# Fitting an antibody to a TrmB-family surface

This site asks an antibody to cover exposed hydrophobic side chains while accommodating the charged and polar groups around them, across several helices and a loop. The target is the transcription regulator TrmB N-terminal domain-containing protein from Sulfolobaceae, and the binder is an antibody Fv.

Target sequence: MNYEINEKSFLLKRFLIVAYALSEADVDAFLRIVNSAEGKDVDSISSDLGISKSRASLILKKLSDAGLIEKQKSPVNKGGRPKFMYSVNKQELRSKLSRKALEVCQDLQGIVSSI

Starting design: VH: QVQLVQSGAEVKKPGASVKVSCKAFGYTFTDYTIHWVRQAPGQGLEWVGWIMPDNGVTRYAQKFQGRVTMTRDTSISTAYMELSRLRSDDTAVYYCARAKTQMTFDGFAYWGQGTMVTVSS VL: DIQMTQSPSSVSASVGDRVTIACQASQSIIYYLNWYQQRPGKAPQLLIYKASSLQSGVPSRFSGSGSGTDFTLTINSLQPEDFATYYCQQSYFPPGTFGGGTKLEIK

This is the structural model for those sequences.
């Protein structure tokens, strides 16, 4: 069976920090989104982590720009304003992380060879 | 040096309110969440709620909803917890505590000395 | 709310012993588990955060392990100053619930 993303989380955390230049706070938010069945909006991340909406928004942008989470508009535009949900497709995420792990491994082998 | 200093012990009658203060020293008050935790005599620790001092946003444990109000005054780096409609089972030491990290919900790295609140008739 | 169950509720041990304390969450909290020490008459002090990271100034004889729902605090060479009550706490989602505590008595 494949690992659940939240199971070997110490190694996953270290990998994400190194491979994607994430902070601990970025990983904290990512893990809440990965373990969410329906995704999270900025208000939910802000409330769940006890951080400002502006800090939550910056983290979500960083994770989305890195391709670790997906940003989607709400199917219903409440009040005429877009509201974004952030989620992961676990199958696509596993593929992305697997490719990234190979890339990092190759880079590290090159670095080690040049010592 | 990071320090949290709380107001003194309070003795109250059932039905009254109490307001406990927590003054912060040695760090930027608005950068870290303040949590409130209580401990009845001989009992364990119980989380009451938190406040984000930068914007005043709060979250309370469900059992205190409607009876607790957390506020702060950023000009004097002080957080407050007010508990109303006191009953005898509210007798406890009330602690304020600061989150370890300024950007996430995590462990409480610094604690006030505690404020004993006694509710008796 | 995420319930945290500590065991045992008390333990007696001698100086030099290895002591373990267990904490179980009612649902996965990944590694968002903290350990606190509370000496009699004092406020709690953070020992370990994120399951296994030692807080600054905490002796290396303290260690934490576990992830998901099952966590352990270990004291590898019990010292007289370790006589205290120990609490686990989850910080995955509010409310940040505590375990019931484990009183460590020096025999």
């Amino acid at each position: 069976m494949n690992y659940e993303i939240n199971e070997k989380s110490f190694l996953l955390k270290r990998f994400l920090i190194v491979a994607y230049a994430l902070s601990e706070a970025d990983v904290d938010a990512f893990l809440r989104i990965v373990n969410s069945a329906e995704g999270k909006d900025v208000d939910s991340i802000s409330s769940d982590l006890g951080i400002s909406k502006s800090r939550a928004s910056l983290i979500l942008k960083k994770l989305s720009d890195a391709g670790l989470i997906e940003k989607q508009k709400s199917p219903v535009n409440k009040g005429g304003r877009p509201k974004f949900m952030y989620s992961v497709n676990k199958q696509e995420l596993r593929s992305k992380l697997s490719r990234k792990a190979l890339e990092v491994c190759q880079d590290l082998q090159g670095i080690v060879s040049s010592i | 040096q990071v320090q949290l200093v709380q107001s003194g012990a309070e003795v109250k009658k059932p039905g009254a309110s109490v307001k406990v203060s927590c003054k912060a020293f040695g760090y930027t008050f608005t950068d870290y969440t303040i949590h409130w935790v209580r401990q009845a005599p001989g009992q364990g620790l119980e989380w009451v709620g938190w406040i984000m001092p930068d914007n005043g946003v709060t979250r309370y444990a469900q059992k205190f909803q409607g009876r607790v109000t957390m506020t702060r005054d950023t000009s004097i780096s002080t957080a407050y917890m007010e508990l109303s409609r006191l009953r005898s089972d509210d007798t406890a030491v009330y602690y304020c505590a600061r989150a370890k990290t300024q950007m996430t919900f995590d462990g409480f790295a610094y604690w006030g000395q505690g404020t004993m609140v006694t509710v008796s008739s | 709310d995420i319930q945290m169950t500590q065991s045992p509720s008390s333990v007696s041990a001698s100086v030099g012993d290895r002591v373990t304390i267990a904490c179980q969450a009612s649902q996965s909290i990944i590694y968002y588990l903290n350990w606190y020490q509370q000496r009699p008459g004092k406020a709690p002090q953070l020992l370990i955060y994120k399951a296994s990271s030692l807080q600054s100034g905490v002796p290396s004889r303290f260690s934490g392990s576990g992830s998901g729902t099952d966590f352990t605090l270990t004291i590898n060479s019990l010292q007289p100053e370790d006589f205290a009550t120990y609490y686990c706490q989850q910080s995955y989602f509010p409310p940040g619930t505590f375990g019931g505590g484990t009183k460590l008595e020096i025999k």

All structures and binding outcomes here come from computational prediction, not measurement. Numbering is sequential along each chain. Each round edits the reference, the best design so far, and is compared with it.

## Round 1

Are heavy-chain M103Y and light-chain Y31Q predicted to undermine what the reference does well?

Result: Yes, severely. In the reference, heavy-chain M103 rests against target A25, and light-chain Y31 covers target S9, F10 and L31. The variant has no reliable pose. Crowding near A25 or loss of aromatic packing could be responsible.

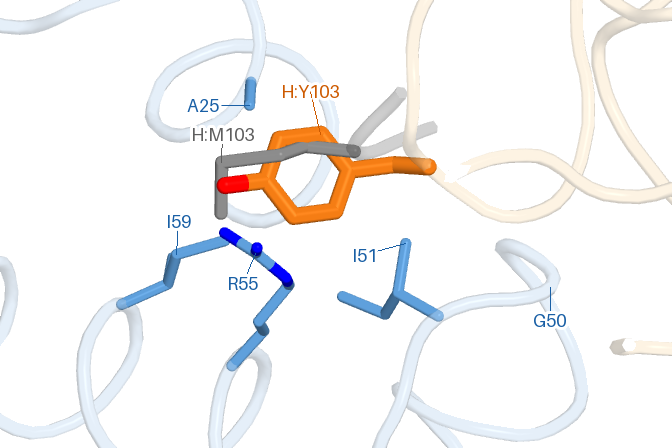
Heavy-chain M103Y is overlaid on the reference pose, old side chain gray and new orange, with target A25, I51 and R55 in blue. Dashes in these pictures mark polar contacts in a single prediction; the discussion ignores those that don't recur across predictions.

## Round 2

What is the expected outcome of heavy-chain M103W with light-chain Y31I and S91D?

Result: Probably diminished binding. The edits enlarge the residue facing target A25, remove the ring beside target F10, and add charge where the light-chain backbone hydrogen-bonds to target R32. The new contacts are uncertain, and no edit can be singled out.

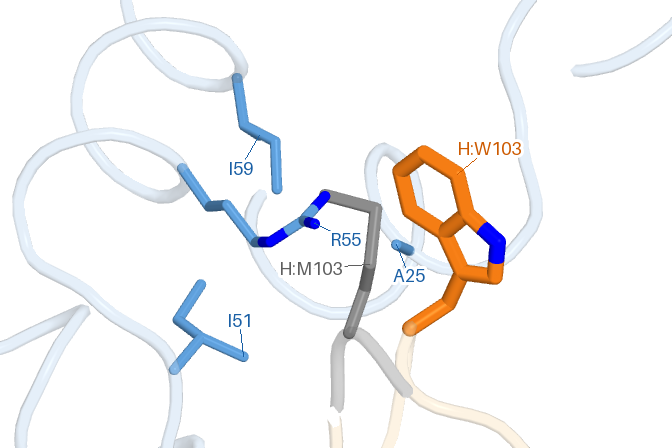
Heavy-chain M103W is overlaid on the reference pose near target A25, I51 and R55.

## Round 3

What happens to predicted affinity with heavy-chain M103N and light-chain I30S and Y32N?

Result: Predicted affinity falls sharply. In the reference's CDR-L1, I30 and Y32 both touch target L31, and Y32 hydrogen-bonds to target D28 and R32. Small polar replacements plausibly sacrifice packing here and at target A25, though the variant cannot be placed confidently.

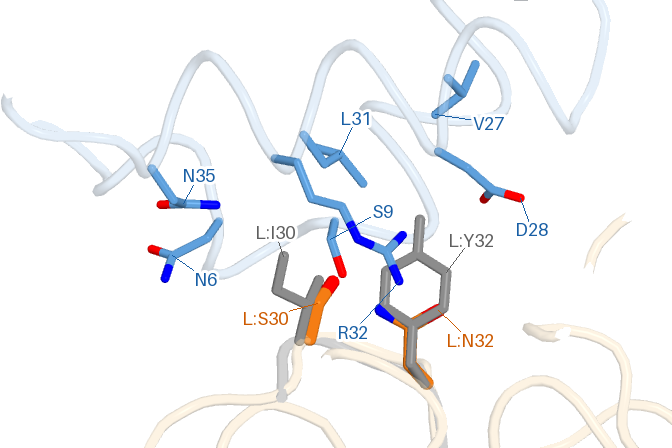
Light-chain Y32N and I30S are overlaid on the reference pose near target D28, L31 and R32.

## Round 4

True or false: heavy-chain T33L is predicted to bind less tightly than the reference.

Result: True, it is modelled to bind much less tightly. T33 in CDR-H1 only grazes target G50. No dependable pose emerges with leucine, which may be too bulky so near the target loop.

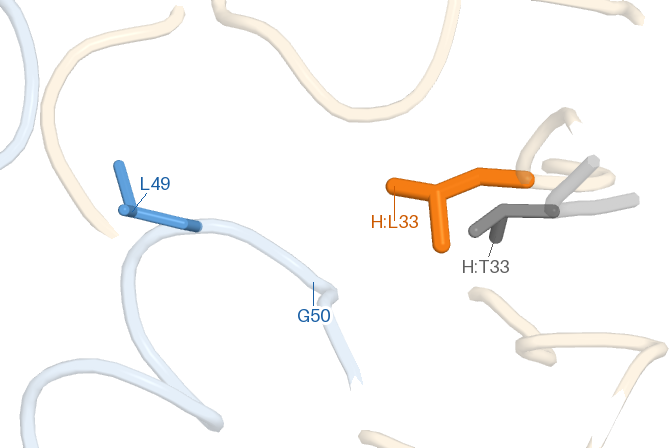
Heavy-chain T33L appears with target L49 and G50.

## Round 5

Do heavy-chain M52S and light-chain F93N undermine the reference's modelled binding?

Result: Yes, greatly. Heavy-chain M52 lies against target G50 and I51, and light-chain F93 against target R32 and D48. Serine may be too short to cover the loop, but the pose is unresolved and the edits' effects cannot be separated.

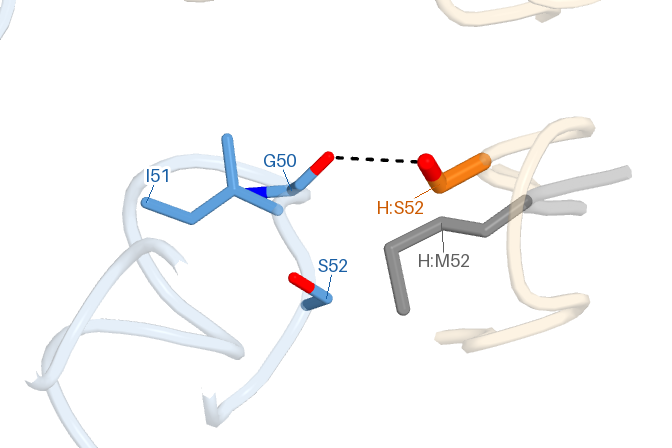
Heavy-chain M52S appears with target G50, I51 and S52.

## Round 6

What binding outcome is expected from light-chain I30R and F93D?

Result: Probably much weaker binding. Charged residues replace hydrophobic ones facing target L31 and D48. Arginine may suit the leucine poorly, and the aspartates may repel, although no trustworthy pose supports either idea.

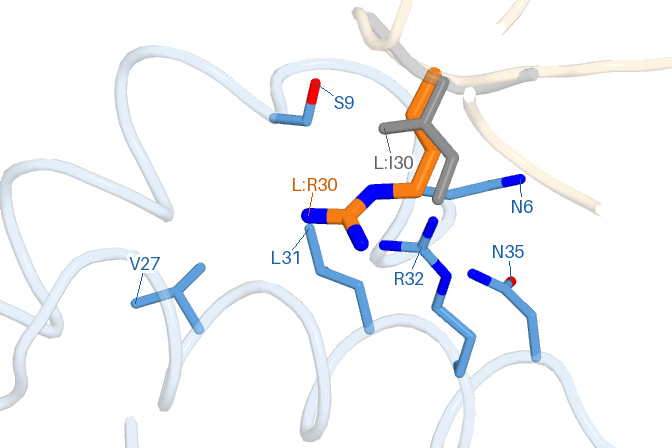
Light-chain I30R is overlaid on the reference pose near target L31 and N35.

## Round 7

How does computed affinity respond to light-chain I30D, Y31I and Y32T?

Result: Computed affinity drops steeply. The original residues all gather around target L31. The variant's placement is uncertain, but removing the rings and adding a charge probably dismantles this hydrophobic cover.

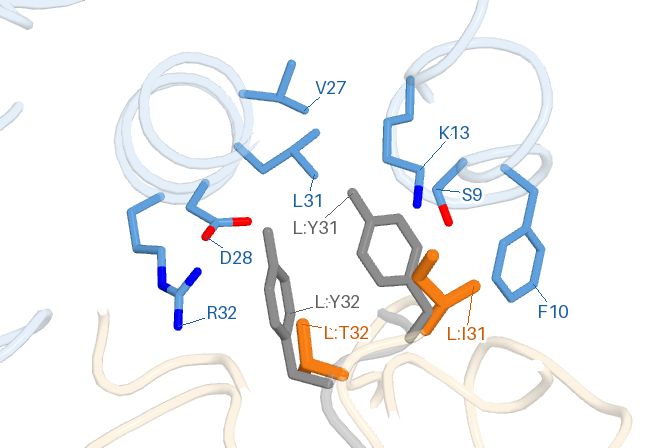
Light-chain Y31I and Y32T are overlaid on the reference pose near target F10, D28, L31 and R32.

## Round 8

True or false: heavy-chain T101E with light-chain I30D and Y32S weakens predicted binding.

Result: True, by a wide margin. Heavy-chain T101 has no lasting target contact, so suspicion falls on the light-chain edits, which replace side chains engaging target D28, L31 and R32. With combined edits and no settled pose, this remains an inference.

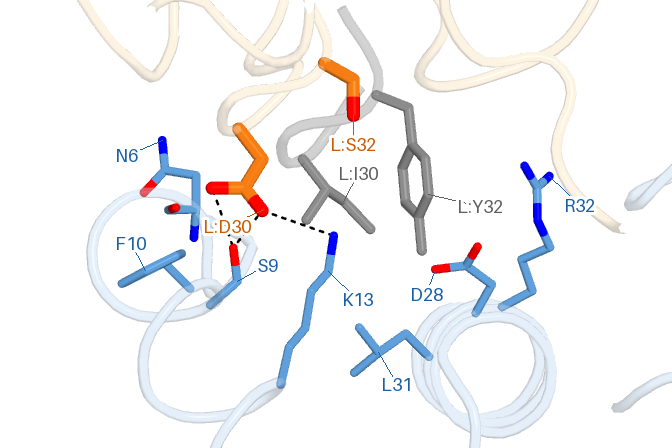
Light-chain Y32S and I30D appear with target D28, L31 and R32.

## Round 9

Is light-chain K50Y expected to undermine the reference's hold on the target?

Result: Yes, predicted binding weakens. K50 in CDR-L2 forms salt bridges with target E24 and D28. Neutral tyrosine cannot form these and may offer nothing in exchange, though its own contacts are unclear.

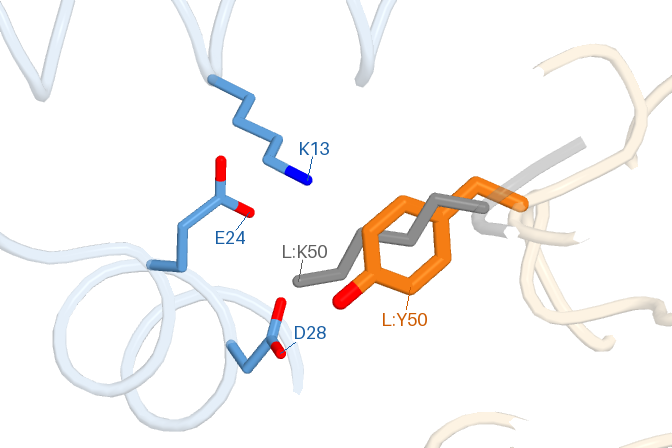
Light-chain K50Y appears with target K13, E24 and D28.

## Round 10

What is the expected outcome of heavy-chain D54S with light-chain K50Q?

Result: Probably diminished binding. Heavy-chain D54 makes no consistent contact, while light-chain K50Q removes the charge paired with target E24 and D28. That loss may go uncompensated, but the pose is unreliable. The starting design remains the reference.

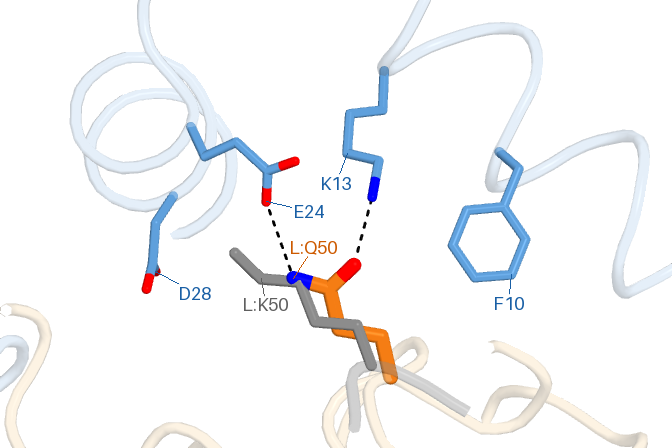
Light-chain K50Q appears with target F10, E24 and D28.

## Round 11

What happens to predicted affinity when light-chain F93S is introduced?

Result: Predicted affinity rises, and this variant becomes the reference. F93 in CDR-L3 leans on target R32 and D48, whereas serine only brushes D48. Its light-chain neighbors gain contacts: Y92 hydrogen-bonds to target N35, and P94 meets target S47.

A very small side chain may let the loop settle better. Asparagine and aspartate, in rounds 5 and 6, are somewhat larger and come with other edits, so their own effects are unknown.

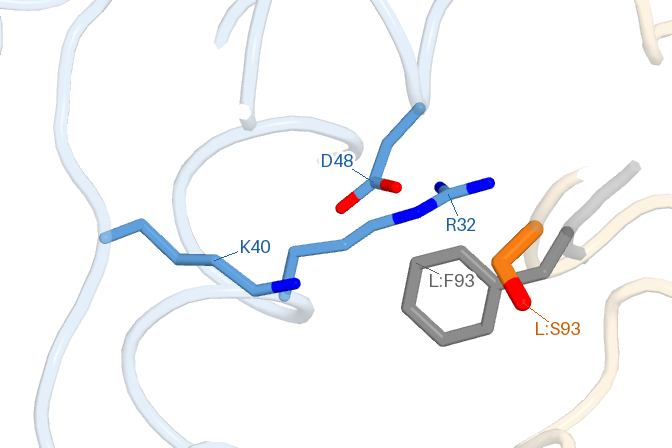
Light-chain F93S appears with target R32, K40 and D48.

## Round 12

True or false: heavy-chain R59N and M103I with light-chain K50H loosen modelled binding.

Result: False; modelled binding tightens, and all three edits carry forward. Heavy-chain N59 keeps the hydrogen bond to target S47. Heavy-chain I103 retains methionine's contacts with target A25 and L49, but not I51. Light-chain H50 exchanges the salt bridges for packing against target F10.

Elsewhere in the light chain, the S28 backbone bonds to target N35, S52 reaches target N6, and Y32 leaves target L31. The salt bridges appear dispensable in this setting, though no single edit earns the credit.

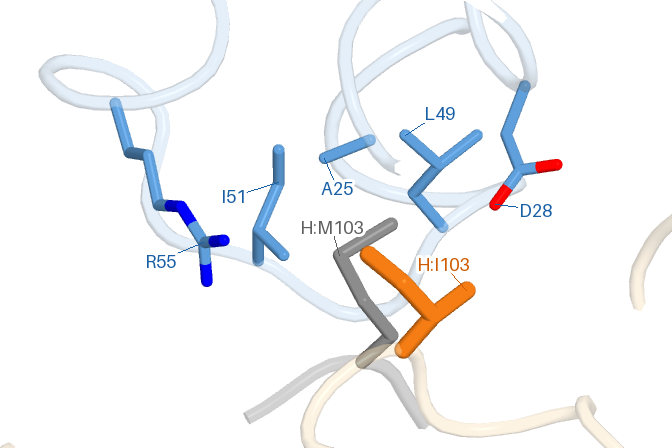
Heavy-chain M103I appears with target A25, L49 and I51.

## Round 13

Are heavy-chain M52Q and light-chain S91Y predicted to undermine the reference?

Result: Yes, severely. Heavy-chain Q52 hydrogen-bonds to the backbone of target G50 and I51, but packs against only I51, where methionine spans G50 to S52. Light-chain Y91 keeps the backbone bond to target R32.

Heavy-chain T104 and light-chain S67 gain packing with target D28 and N6, respectively. However, light-chain Y32 and S28 lose their bonds to target R32 and N35, and light-chain S52 leaves N6. The new contacts apparently fail to repay these losses.

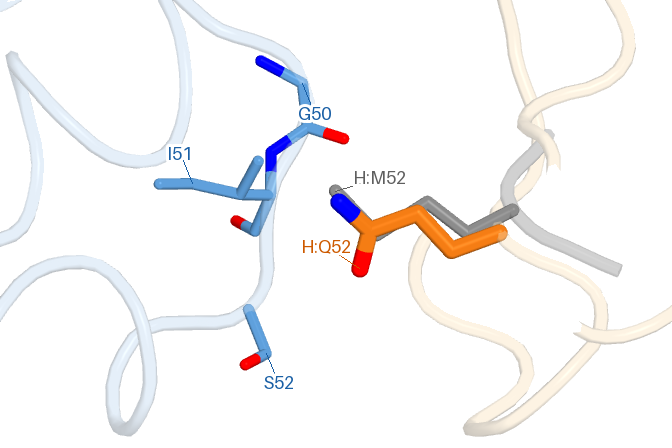
Heavy-chain M52Q appears with target G50, I51 and S52.

## Round 14

What binding outcome is expected from light-chain S91D alone?

Result: Probably greatly diminished binding. The backbone bond to target R32 survives, but heavy-chain M52 loses contact with target G50, and light-chain S28 loses its backbone bond to target N35. These changes hardly explain so large a drop. The added charge may be poorly accommodated within the antibody.

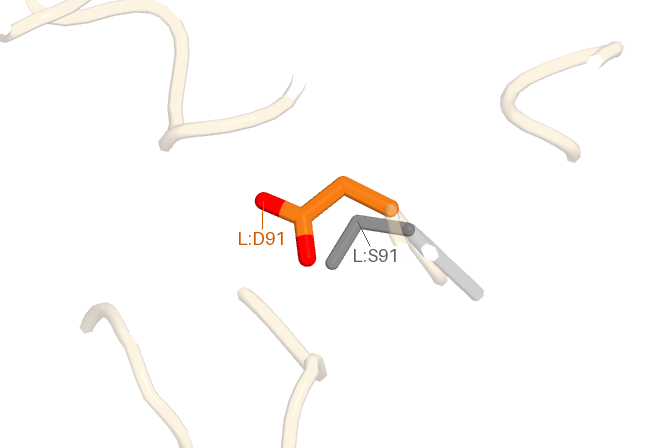
Light-chain S91D appears with no target residue close enough to draw.

## Round 15

How does computed affinity respond to light-chain S91G and P94T?

Result: Computed affinity rises, and both edits are kept. Light-chain G91 preserves the backbone bond to target R32. Where proline only rests against target S47 and D48, threonine hydrogen-bonds to the S47 backbone and, through its own backbone, to D48.

Heavy-chain T33 and W50 gain packing with target G50 and S47, respectively, and heavy-chain Q102 bonds to target R55. Replacing proline frees a backbone NH, and glycine may ease the loop's fit, but their contributions are not isolated.

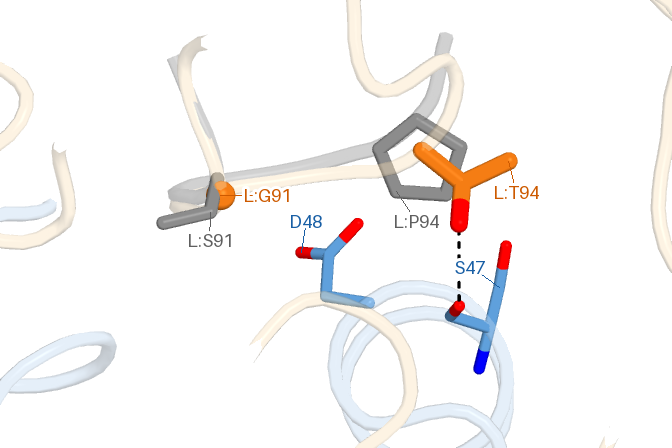
Light-chain P94T and S91G appear with target S47 and D48.

## What the target wants

The best design overall comes from round 15: VH: QVQLVQSGAEVKKPGASVKVSCKAFGYTFTDYTIHWVRQAPGQGLEWVGWIMPDNGVTNYAQKFQGRVTMTRDTSISTAYMELSRLRSDDTAVYYCARAKTQITFDGFAYWGQGTMVTVSS VL: DIQMTQSPSSVSASVGDRVTIACQASQSIIYYLNWYQQRPGKAPQLLIYHASSLQSGVPSRFSGSGSGTDFTLTINSLQPEDFATYYCQQGYSTPGTFGGGTKLEIK

It carries heavy-chain R59N and M103I with light-chain K50H, S91G, F93S and P94T. It is predicted to bind far better than the start, with a confidently modelled interface.

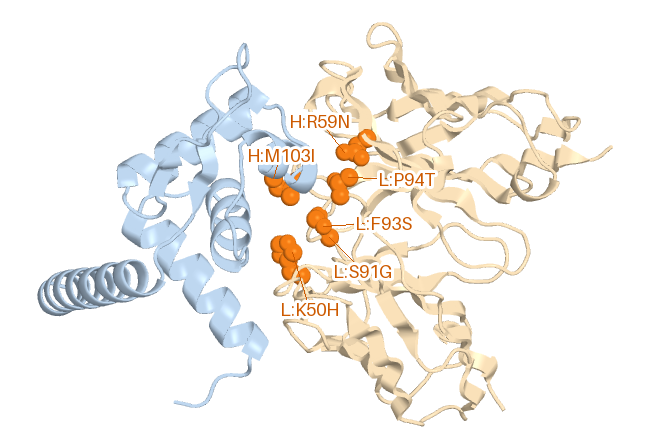
The final complex shows the target in pale blue and the binder in pale orange, with side chains that differ from the start as orange spheres.

The predictions favor hydrophobic and aromatic side chains at light-chain I30, Y31 and Y32, together covering target F10 and L31 and bonding to target D28 and R32. At light-chain position 50, they support either lysine's salt bridges or, alongside its accompanying edits, histidine's packing. In CDR-L3, they favor small, uncharged residues at 91 and 93, with Y92 engaging target R32 and N35 and a hydrogen-bonding threonine at 94.

On the heavy chain, the favored design meets target S47 through S52 with compact T33, hydrophobic W50 and M52, and polar N59 and T104, while aliphatic I103 covers target A25 and L49.

The clearest edits to avoid, each predicted to weaken binding alone, are heavy-chain T33L and light-chain K50Y and S91D. Combined edits also argue, less directly, against stripping the CDR-L1 rings, making light-chain 30 or heavy-chain 52 polar, or placing large aromatics at heavy-chain 103.